Substitutions in a minibinder against an Actinomycetes acyl carrier protein

Target, acyl carrier protein from Actinomycetes: MSESTTNTDPTAVREWITDQVARYVERDAADIDPDVDLVTYGMDSLRALTLSATIEDEFGLEVDESLAWDHRTVNAITQVLLAELARV

Starting binder: PSDEEIIKIAKKILNILKIQINIFEKSVKKVNKPSFNPFLDLIKDFKKEIEEAMKEEDAEKARRRLEILIDILKALVKAFIKKLIKEIEEELQ

Predicted structure:
């Protein structure tokens, strides 16, 4: 429940995104460097599309389906998501 | 459930996903617009993912891969529907 109670907390958002990325690329979350291009870990167009949809569902936002593909890293995706959350 | 039962169930569901992605492909082709062609490329990639998942022999990996593929199919269909709605809205304006 901590994720639900702090969904606008920058650290909690980044941690959640890291966990989802880890799940889709089938790696341990601890192995994902938030500044490394996710293609290095096996991210592709299908998984990026899916991550964008998962983000939309979790935060109740309408996000571009290309969000996770265009923004390349966990940190970049996190910053875009935090900006969208601030606009609501 | 035993590892063998998990793999057997996973392969059965993967065959169902094969049927579903073929039906989805027909729907995308029926729109018959170039702006939807990227979905055909994603469908091709998804079919490759199903074939790779069919080869998985580790029960836990098979289960995880199947869950990922189910999420991917949901996301593909959602993105397609969203694009259809946007195109209809643009035509009405």
């Amino acid at each position: 429940m901590s994720e639900s109670t702090t969904n606008t907390d920058p650290t909690a958002v980044r941690e959640w995104i890291t966990d989802q990325v880890a799940r889709y690329v089938e790696r341990d979350a601890a192995d994902i460097d938030p500044d490394v291009d996710l293609v290095t870990y096996g991210m592709d167009s299908l998984r990026a599309l899916t991550l964008s949809a998962t983000i939309e569902d979790e935060f109740g936002l309408e996000v571009d389906e290309s969000l996770a593909w265009d923004h390349r890293t966990v940190n970049a995706i996190t910053q875009v998501l935090l900006a969208e959350l601030a606009r609501v | 459930p035993s590892d063998e039962e998990i793999i057997k169930i996973a392969k059965k569901i993967l065959n169902i996903l094969k049927i579903q992605i073929n039906i989805f492909e027909k729907s995308v082709k029926k729109v018959n617009k170039p702006s939807f062609n990227p979905f055909l490329d994603l469908i091709k990639d998804f079919k490759k993912e199903i074939e790779e998942a069919m080869k998985e022999e580790d029960a836990e990996k098979a289960r995880r891969r199947l869950e990922i593929l189910i999420d991917i199919l949901k996301a593909l269909v959602k993105a397609f529907i969203k694009k259809l709605i946007k195109e209809i809205e643009e035509e009405l304006q």

All structures and binding outcomes described here are computed predictions, not measurements.

1. The starting binder is the first baseline, meaning the best design so far. This round makes Leu42→Phe, Asp45→Glu and Leu76→Asp. All three original residues touch target Leu46; Leu42 also meets target Ser45, and Leu76 target Leu49. In terms of predicted binding, the substitutions make the binder far inferior to the baseline. Phe42 and Glu45 still reach target Leu46, but Asp76 only grazes the two leucines. A short, charged side chain probably suits this hydrophobic patch poorly.

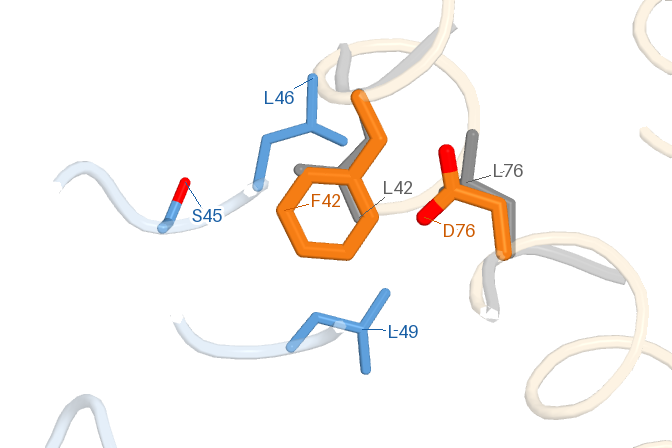
Leu42→Phe and Leu76→Asp near target Ser45, Leu46 and Leu49, with old side chains gray, new ones orange and target residues blue. Here and below, any dashes link polar atoms that lie close in one sampled model; the text follows the consensus of the predictions, so the two can differ.

2. Next come Glu49→Asn, Ala75→Lys and Leu76→His. Glu49 forms a salt bridge with target Arg47, Ala75 rests on target Thr50, and Leu76 covers the target's leucine pair. With these substitutions, predicted binding gets worse. Asn49, Lys75 and His76 hydrogen-bond to target Arg47, Thr54 and Thr50 respectively, but position 76 leaves target Leu46, and binder Lys78 loses its bridge to target Glu56. The new hydrogen bonds apparently do not repay these losses.

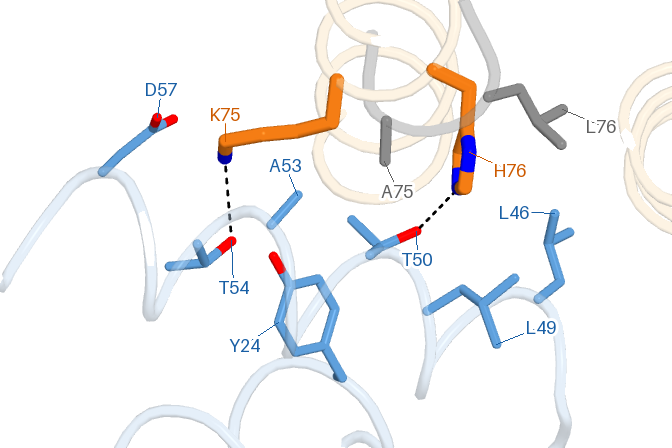
Ala75→Lys and Leu76→His near target Leu46, Leu49, Thr50 and Thr54.

3. This round tries Lys47→Ile, Lys78→Leu and Lys82→Arg. Lys47 has no lasting target contact, Lys78 pairs with target Glu56 and Asp57, and Lys82 engages target Glu56 and the Val63 backbone. Checked in silico, the set looks like an upgrade, and it becomes the baseline. Ile47 stays off the target, Leu78 gives up its salt bridges, and Arg82 keeps the one to Glu56. Elsewhere, binder Phe39 settles against target Ser45, Leu46 and Leu49. That added hydrophobic cover may explain the gain, which cannot be assigned to one substitution.

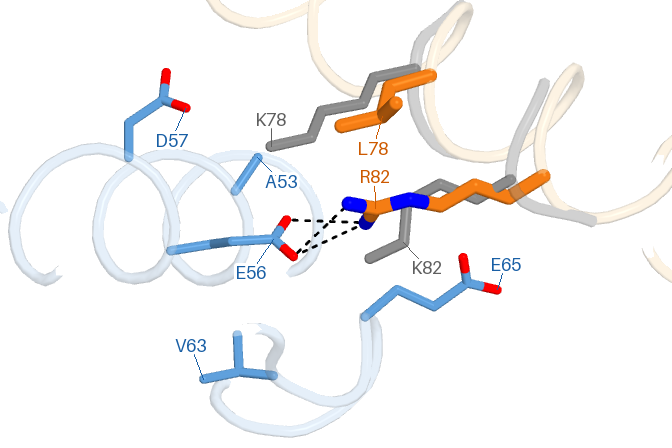
Lys82→Arg and Lys78→Leu near target Glu56, Asp57 and Val63.

4. The substitutions are Glu49→Asp, Ile68→Trp and Arg82→Gln. Glu49 bridges to target Arg47, Ile68 lies against target Tyr24, and Arg82 pairs with target Glu56. The variant shows much poorer predicted binding. It has no reliable placement on the target, so its contacts cannot be read. Tryptophan may crowd Tyr24, and neutral glutamine cannot form a salt bridge.

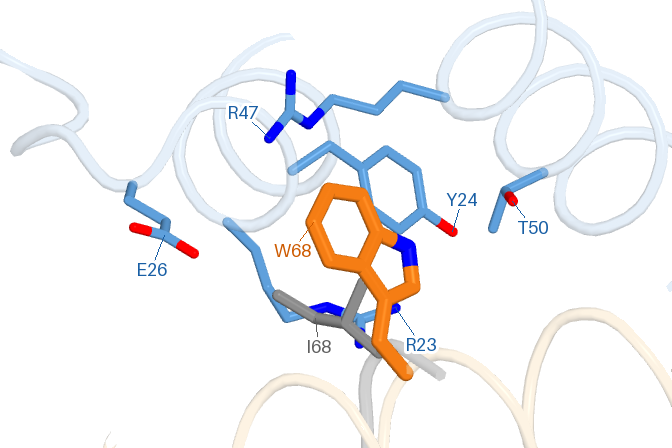
Ile68→Trp near target Arg23, Tyr24 and Glu26.

5. Now take Arg64→Tyr, Arg65→Trp and Leu76→Arg. Both original arginines pair with target Glu26, while Leu76 touches target Leu49. Following these substitutions, the binder is expected to bind far more weakly, and no dependable complex emerges. Plausibly, Glu26 misses its positive partners, while the hydrophobic patch is poorly served by a new charge.

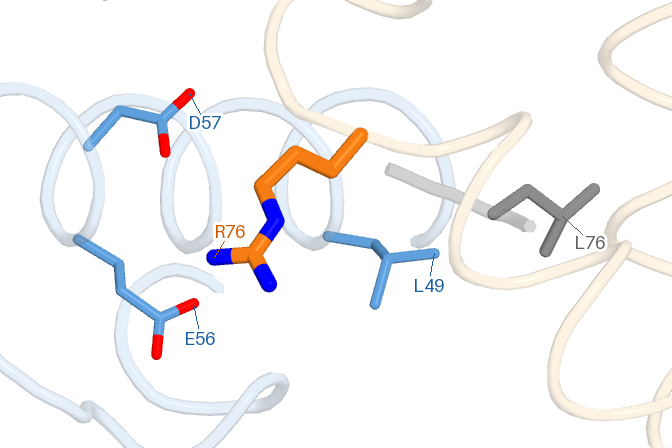
Leu76→Arg near target Leu49, Glu56 and Asp57, with the variant overlaid on the baseline pose.

6. This round combines Arg65→Trp, Ile68→Leu and Ala75→Leu, whose original residues meet target Glu26, Tyr24 and Thr50 respectively. Should these substitutions be made, recognition of the target is predicted to deteriorate sharply. The binding position becomes uncertain. Tryptophan again removes a charge suited to Glu26, and leucine may need more room than Ala75 leaves beside the target helix.

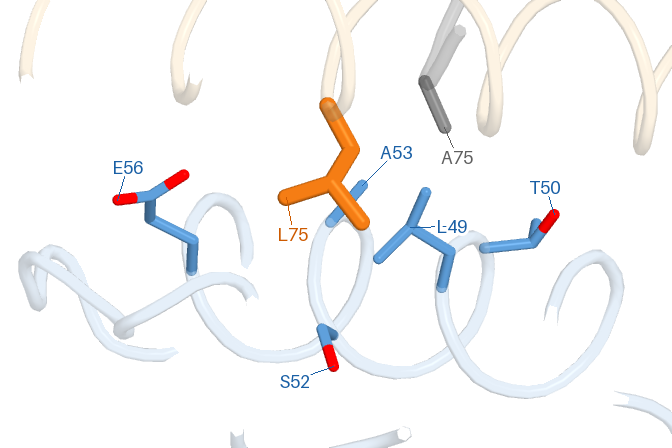
Ala75→Leu near target Leu49, Thr50 and Ala53.

7. Consider Ile72→Trp, Ala75→Asn and Ala79→Asn. Ile72 touches target Leu46 and Thr50, Ala75 touches Thr50, and Ala79 touches target Leu49. For binding, the prediction makes this variant far inferior to the baseline. It finds no trustworthy fit. All three side chains grow, and two become polar, which probably hinders close helix packing.

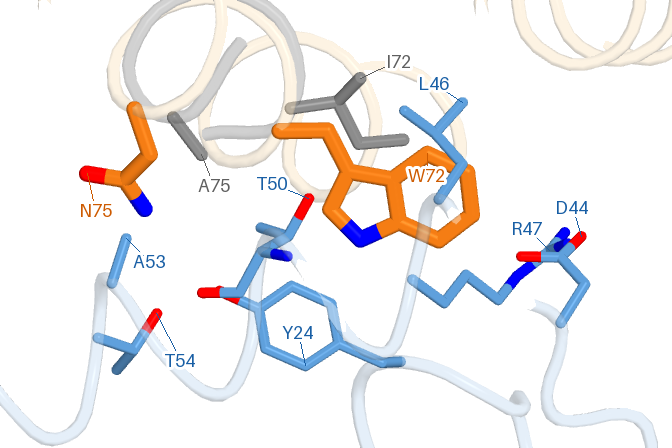
Ile72→Trp and Ala75→Asn near target Leu46, Arg47 and Thr50, overlaid on the baseline pose.

8. Here the substitutions are Glu49→Gln, Arg65→Trp and Asp71→Ser. The original residues pair with target Arg47, Glu26 and Arg23 respectively, and Asp71 also hydrogen-bonds to target Tyr24. When these changes are modelled, binding gets much worse. The complex is too uncertain to interpret, but each substitution removes a charge that had an opposite partner, a likely cost.

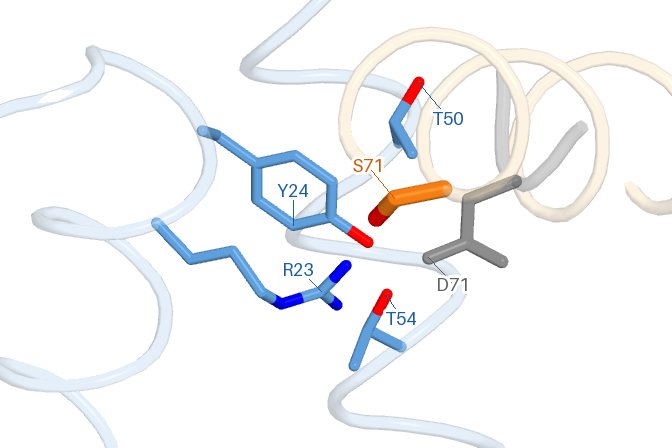
Asp71→Ser near target Arg23 and Tyr24, overlaid on the baseline pose.

9. This round brings Asp71→Asn, Ala75→Ile and Leu76→Ala. Asp71 holds target Arg23 and Tyr24, Ala75 faces target Thr50, and Leu76 meets target Leu49. Checked computationally, this looks like a major downgrade, with no convincing bound arrangement. Asparagine keeps aspartate's shape but loses its charge. Adding bulk at 75 while removing it at 76 may also spoil the fit.

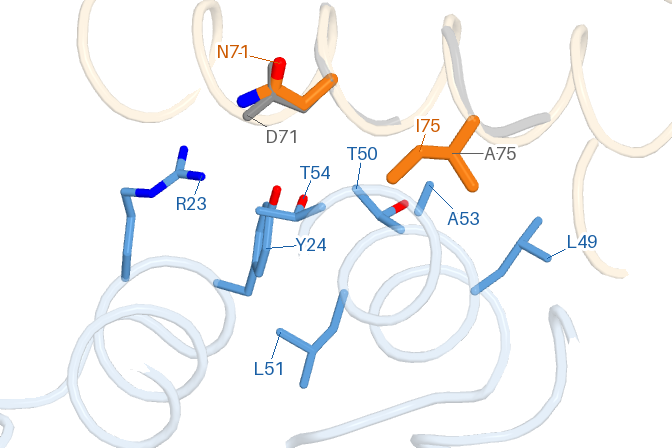
Ala75→Ile and Asp71→Asn near target Arg23, Tyr24 and Thr50, overlaid on the baseline pose.

10. Next are Ile19→Thr, Phe39→Tyr and Ile43→Ala. Ile19 makes no regular target contact, Phe39 covers target Ser45, Leu46 and Leu49, and Ile43 touches target Leu46. The variant shows better predicted binding and becomes the baseline. Thr19 stays clear of the target, Tyr39 keeps the ring's contacts, and Ala43 only brushes Leu46, which binder Leu76 now reaches. The smaller residue may let its neighbors settle closer, though the three effects cannot be separated.

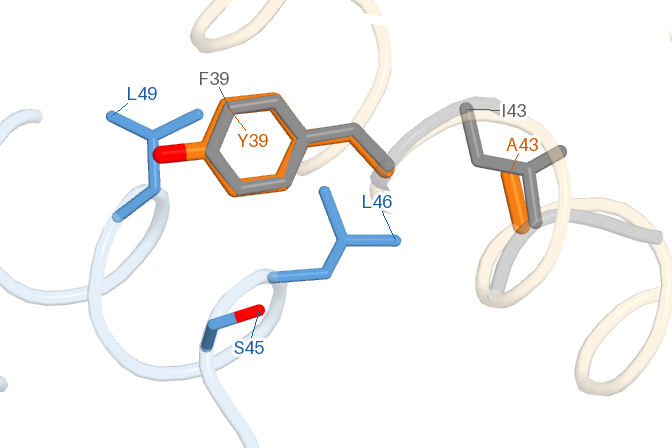
Phe39→Tyr and Ile43→Ala near target Ser45, Leu46 and Leu49.

11. The round tests Arg64→Gly, Ile72→Leu and Leu76→Glu. Arg64 now only skims target Glu26, while Ile72 meets target Leu46 and Thr50, and Leu76 shares Leu46. After these substitutions, the binder is predicted to bind far more weakly, and its placement is unresolved. Glycine tends to destabilize helices, and glutamate again puts charge at position 76, facing a hydrophobic surface.

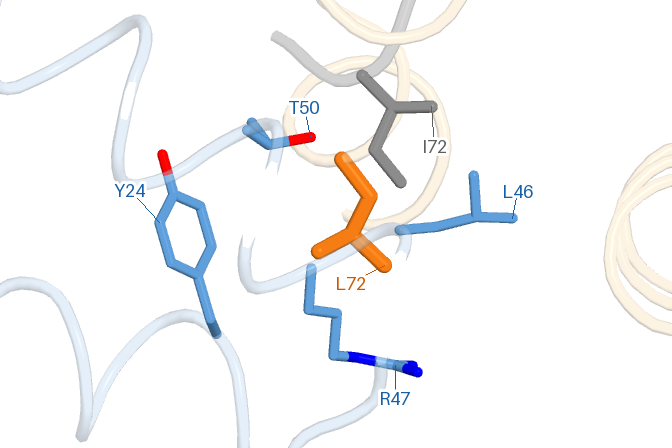
Ile72→Leu near target Tyr24, Leu46, Arg47 and Thr50.

12. Now take Ala43→Gln, Ile72→Leu and Arg82→Lys. Ala43 grazes target Leu46, Ile72 touches target Leu46 and Thr50, and Arg82 pairs with target Glu56 while lying against Glu62. Should these be made, predicted recognition deteriorates greatly. Gln43 has no lasting contact, Leu72 adds target Arg47, and Lys82 keeps Glu56 but loses Glu62. Binder Tyr39 leaves the hydrophobic patch for a hydrogen bond with target Glu65, probably a costly exchange.

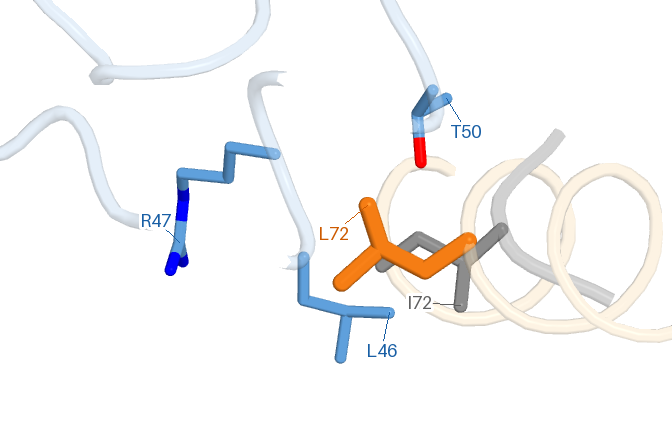
Ile72→Leu near target Leu46, Arg47 and Thr50.

13. This round makes Leu42→Met, Lys74→Leu and Arg82→His. Leu42 sits against target Asp44 and Leu46, Lys74 brushes target Asp57, and Arg82 engages target Glu56 and Glu62. In terms of computed binding, the variant is far inferior to the baseline. No reliable complex forms in the prediction. Histidine is shorter than arginine and mostly neutral, so it probably serves those glutamates poorly.

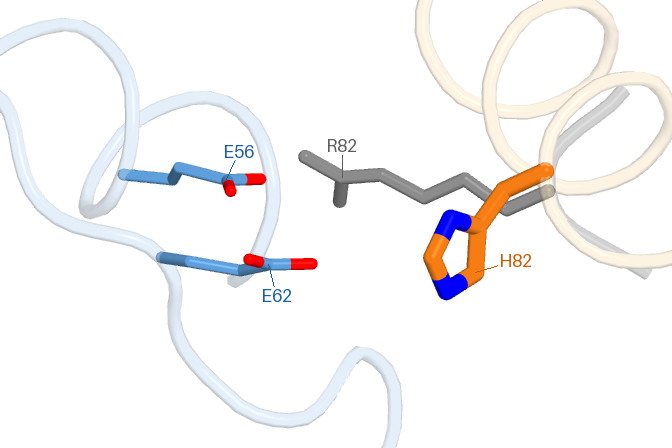
Arg82→His near target Glu56 and Glu62, overlaid on the baseline pose.

14. Consider Leu42→Lys, Ala75→Glu and Leu78→Glu. Leu42 touches target Asp44 and Leu46, Ala75 rests on target Leu49 and Thr50, and Leu78 just reaches target Glu56. With this set, modelled binding gets much worse, and the binder's position is in doubt. Glu78 would likely repel the acidic Glu56, while Glu75 would press a charge against the target helix.

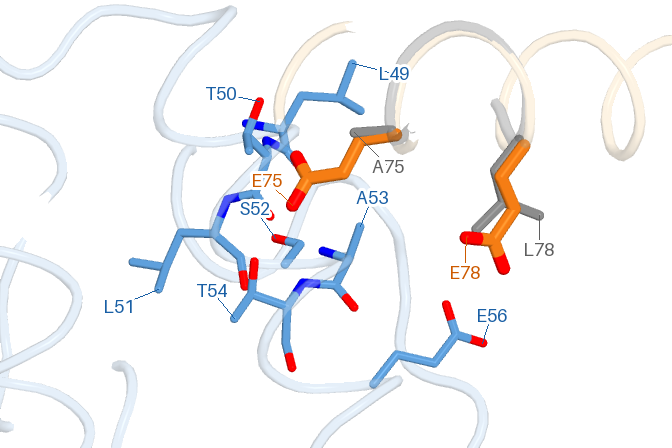
Ala75→Glu and Leu78→Glu near target Leu49, Thr50 and Glu56, overlaid on the baseline pose.

15. The substitutions are Ala43→Ile, Ile68→Thr and Arg82→Lys. Ala43 lightly contacts target Leu46, Ile68 meets target Tyr24, and Arg82 reaches target Glu56 and Glu62. Checked in silico, they look like a large downgrade. Ile43 makes no lasting contact, Thr68 keeps Tyr24, and Lys82 keeps only Glu56. As in round 12, which also changes positions 43 and 82, binder Tyr39 leaves the hydrophobic patch. The repetition suggests that this contact matters, without showing which substitution dislodges it.

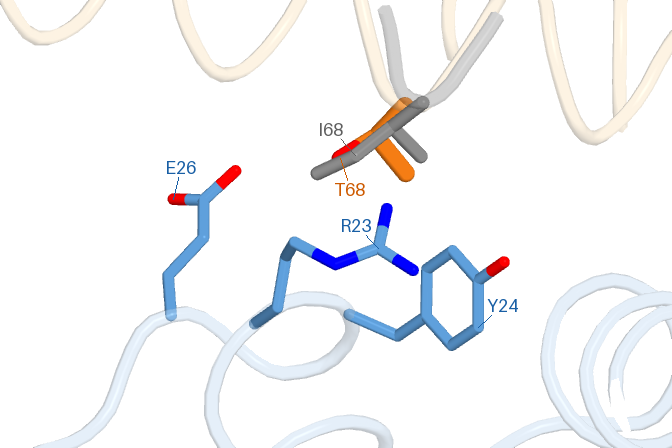
Ile68→Thr near target Arg23, Tyr24 and Glu26.

16. Next come Leu42→Lys, Phe46→Ala and Ala79→Leu. Leu42 touches target Asp44 and Leu46, Phe46 lies against target Arg47, and Ala79 meets target Leu49. This variant shows far poorer predicted binding. Lys42 keeps only Leu46, and Ala46 scarcely reaches Arg47. Leu79 adds a contact with target Glu65, which also pairs with binder Lys83. These gains presumably cannot offset losing the aromatic ring and placing a charge beside Leu46.

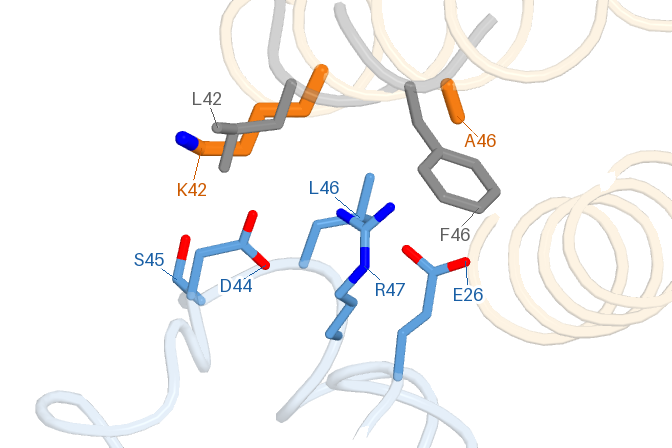
Leu42→Lys and Phe46→Ala near target Asp44, Leu46 and Arg47.

17. This round tries Tyr39→Met, Phe46→Tyr and Ile68→Leu. Tyr39 covers target Ser45, Leu46 and Leu49, Phe46 meets target Arg47, and Ile68 meets target Tyr24. Following these substitutions, the binder is expected to bind much more weakly. Each new residue keeps the same partners, although binder Asp71 loses its hydrogen bond to Tyr24 and binder Leu42 leaves target Asp44. The contacts do not readily explain so large a drop.

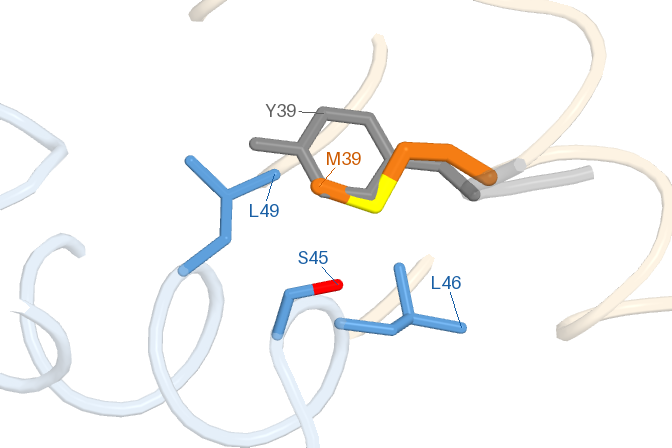
Tyr39→Met near target Ser45, Leu46 and Leu49.

18. Now consider Ile72→Val, Ala75→Ile and Ala79→Ile. The original residues lie along target Leu46, Leu49 and Thr50. Should these substitutions be made, recognition is predicted to deteriorate steeply. Val72 and Ile79 keep their partners, while Ile75 trades target Leu49 for Ala53. Binder Asp71 leaves target Tyr24, and binder Glu49 loses its bridge to target Arg47. Branched side chains replacing the alanines may wedge the helices apart.

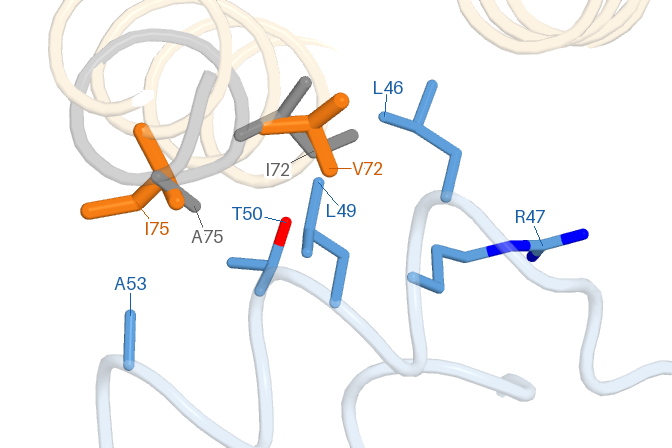
Ala75→Ile and Ile72→Val near target Leu46, Leu49, Thr50 and Ala53.

19. This round makes Met54→Ile, Ile72→Met and Leu78→Lys. Met54 has no regular target contact, Ile72 touches target Leu46 and Thr50, and Leu78 grazes target Glu56. In terms of predicted binding, the variant is superior to the baseline and replaces it. Ile54 stays off the target, Met72 adds target Arg47, and the restored Lys78 pairs with target Glu56 and Asp57, although binder Glu49 loses its bridge to Arg47. The regained charge and methionine's flexibility may both help. Reaching Arg47 is not sufficient, since Leu72 does so in round 12.

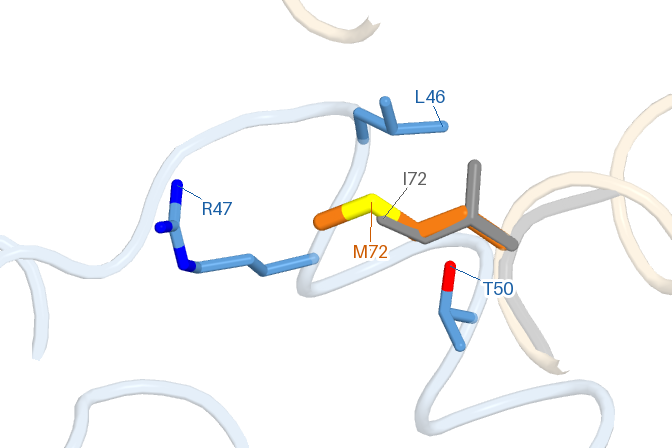
Ile72→Met near target Leu46, Arg47 and Thr50.

The best design overall comes from round 19 and is predicted to bind far better than the start, with a confidently modelled interface. It carries Ile19→Thr, Phe39→Tyr, Ile43→Ala, Lys47→Ile, Met54→Ile, Ile72→Met and Lys82→Arg.

Final binder: PSDEEIIKIAKKILNILKTQINIFEKSVKKVNKPSFNPYLDLAKDFIKEIEEAIKEEDAEKARRRLEILIDMLKALVKAFIRKLIKEIEEELQ

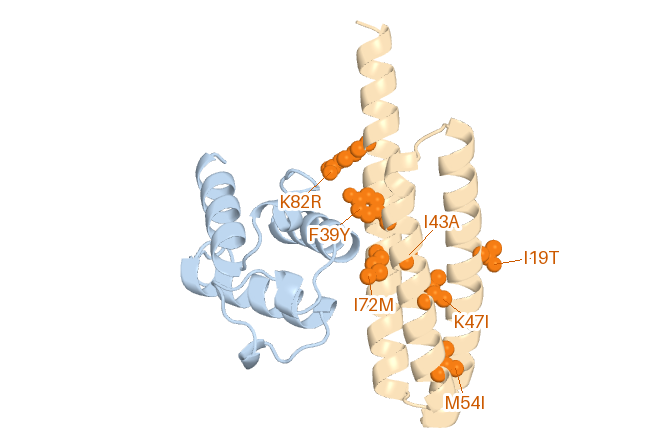
The final complex, with the target pale blue, the binder pale orange and side chains that differ from the start as orange spheres.

What does this target want? Since substitutions always come in groups, preferences at single positions are inferences. The predictions favor hydrophobic cover over target Leu46, Leu49 and Thr50, supplied by an aromatic ring at binder position 39, leucines at 42 and 76, and methionine or isoleucine at 72. They favor small alanines at 43, 75 and 79, with Phe46 against target Arg47 and Ile68 against target Tyr24.

Around this center, they favor complementary charges: binder Arg64 and Arg65 for target Glu26, Asp71 for target Arg23 and Tyr24, and Arg82 for target Glu56 and Glu62. Binder Lys78 suits target Glu56 and Asp57, though round 3 shows that a design can improve without it. The predictions disfavor polar or charged residues at 76, extra bulk at 75 and 79, loss of charge at 65, 71 or 82, and combinations that draw Tyr39 off the hydrophobic patch.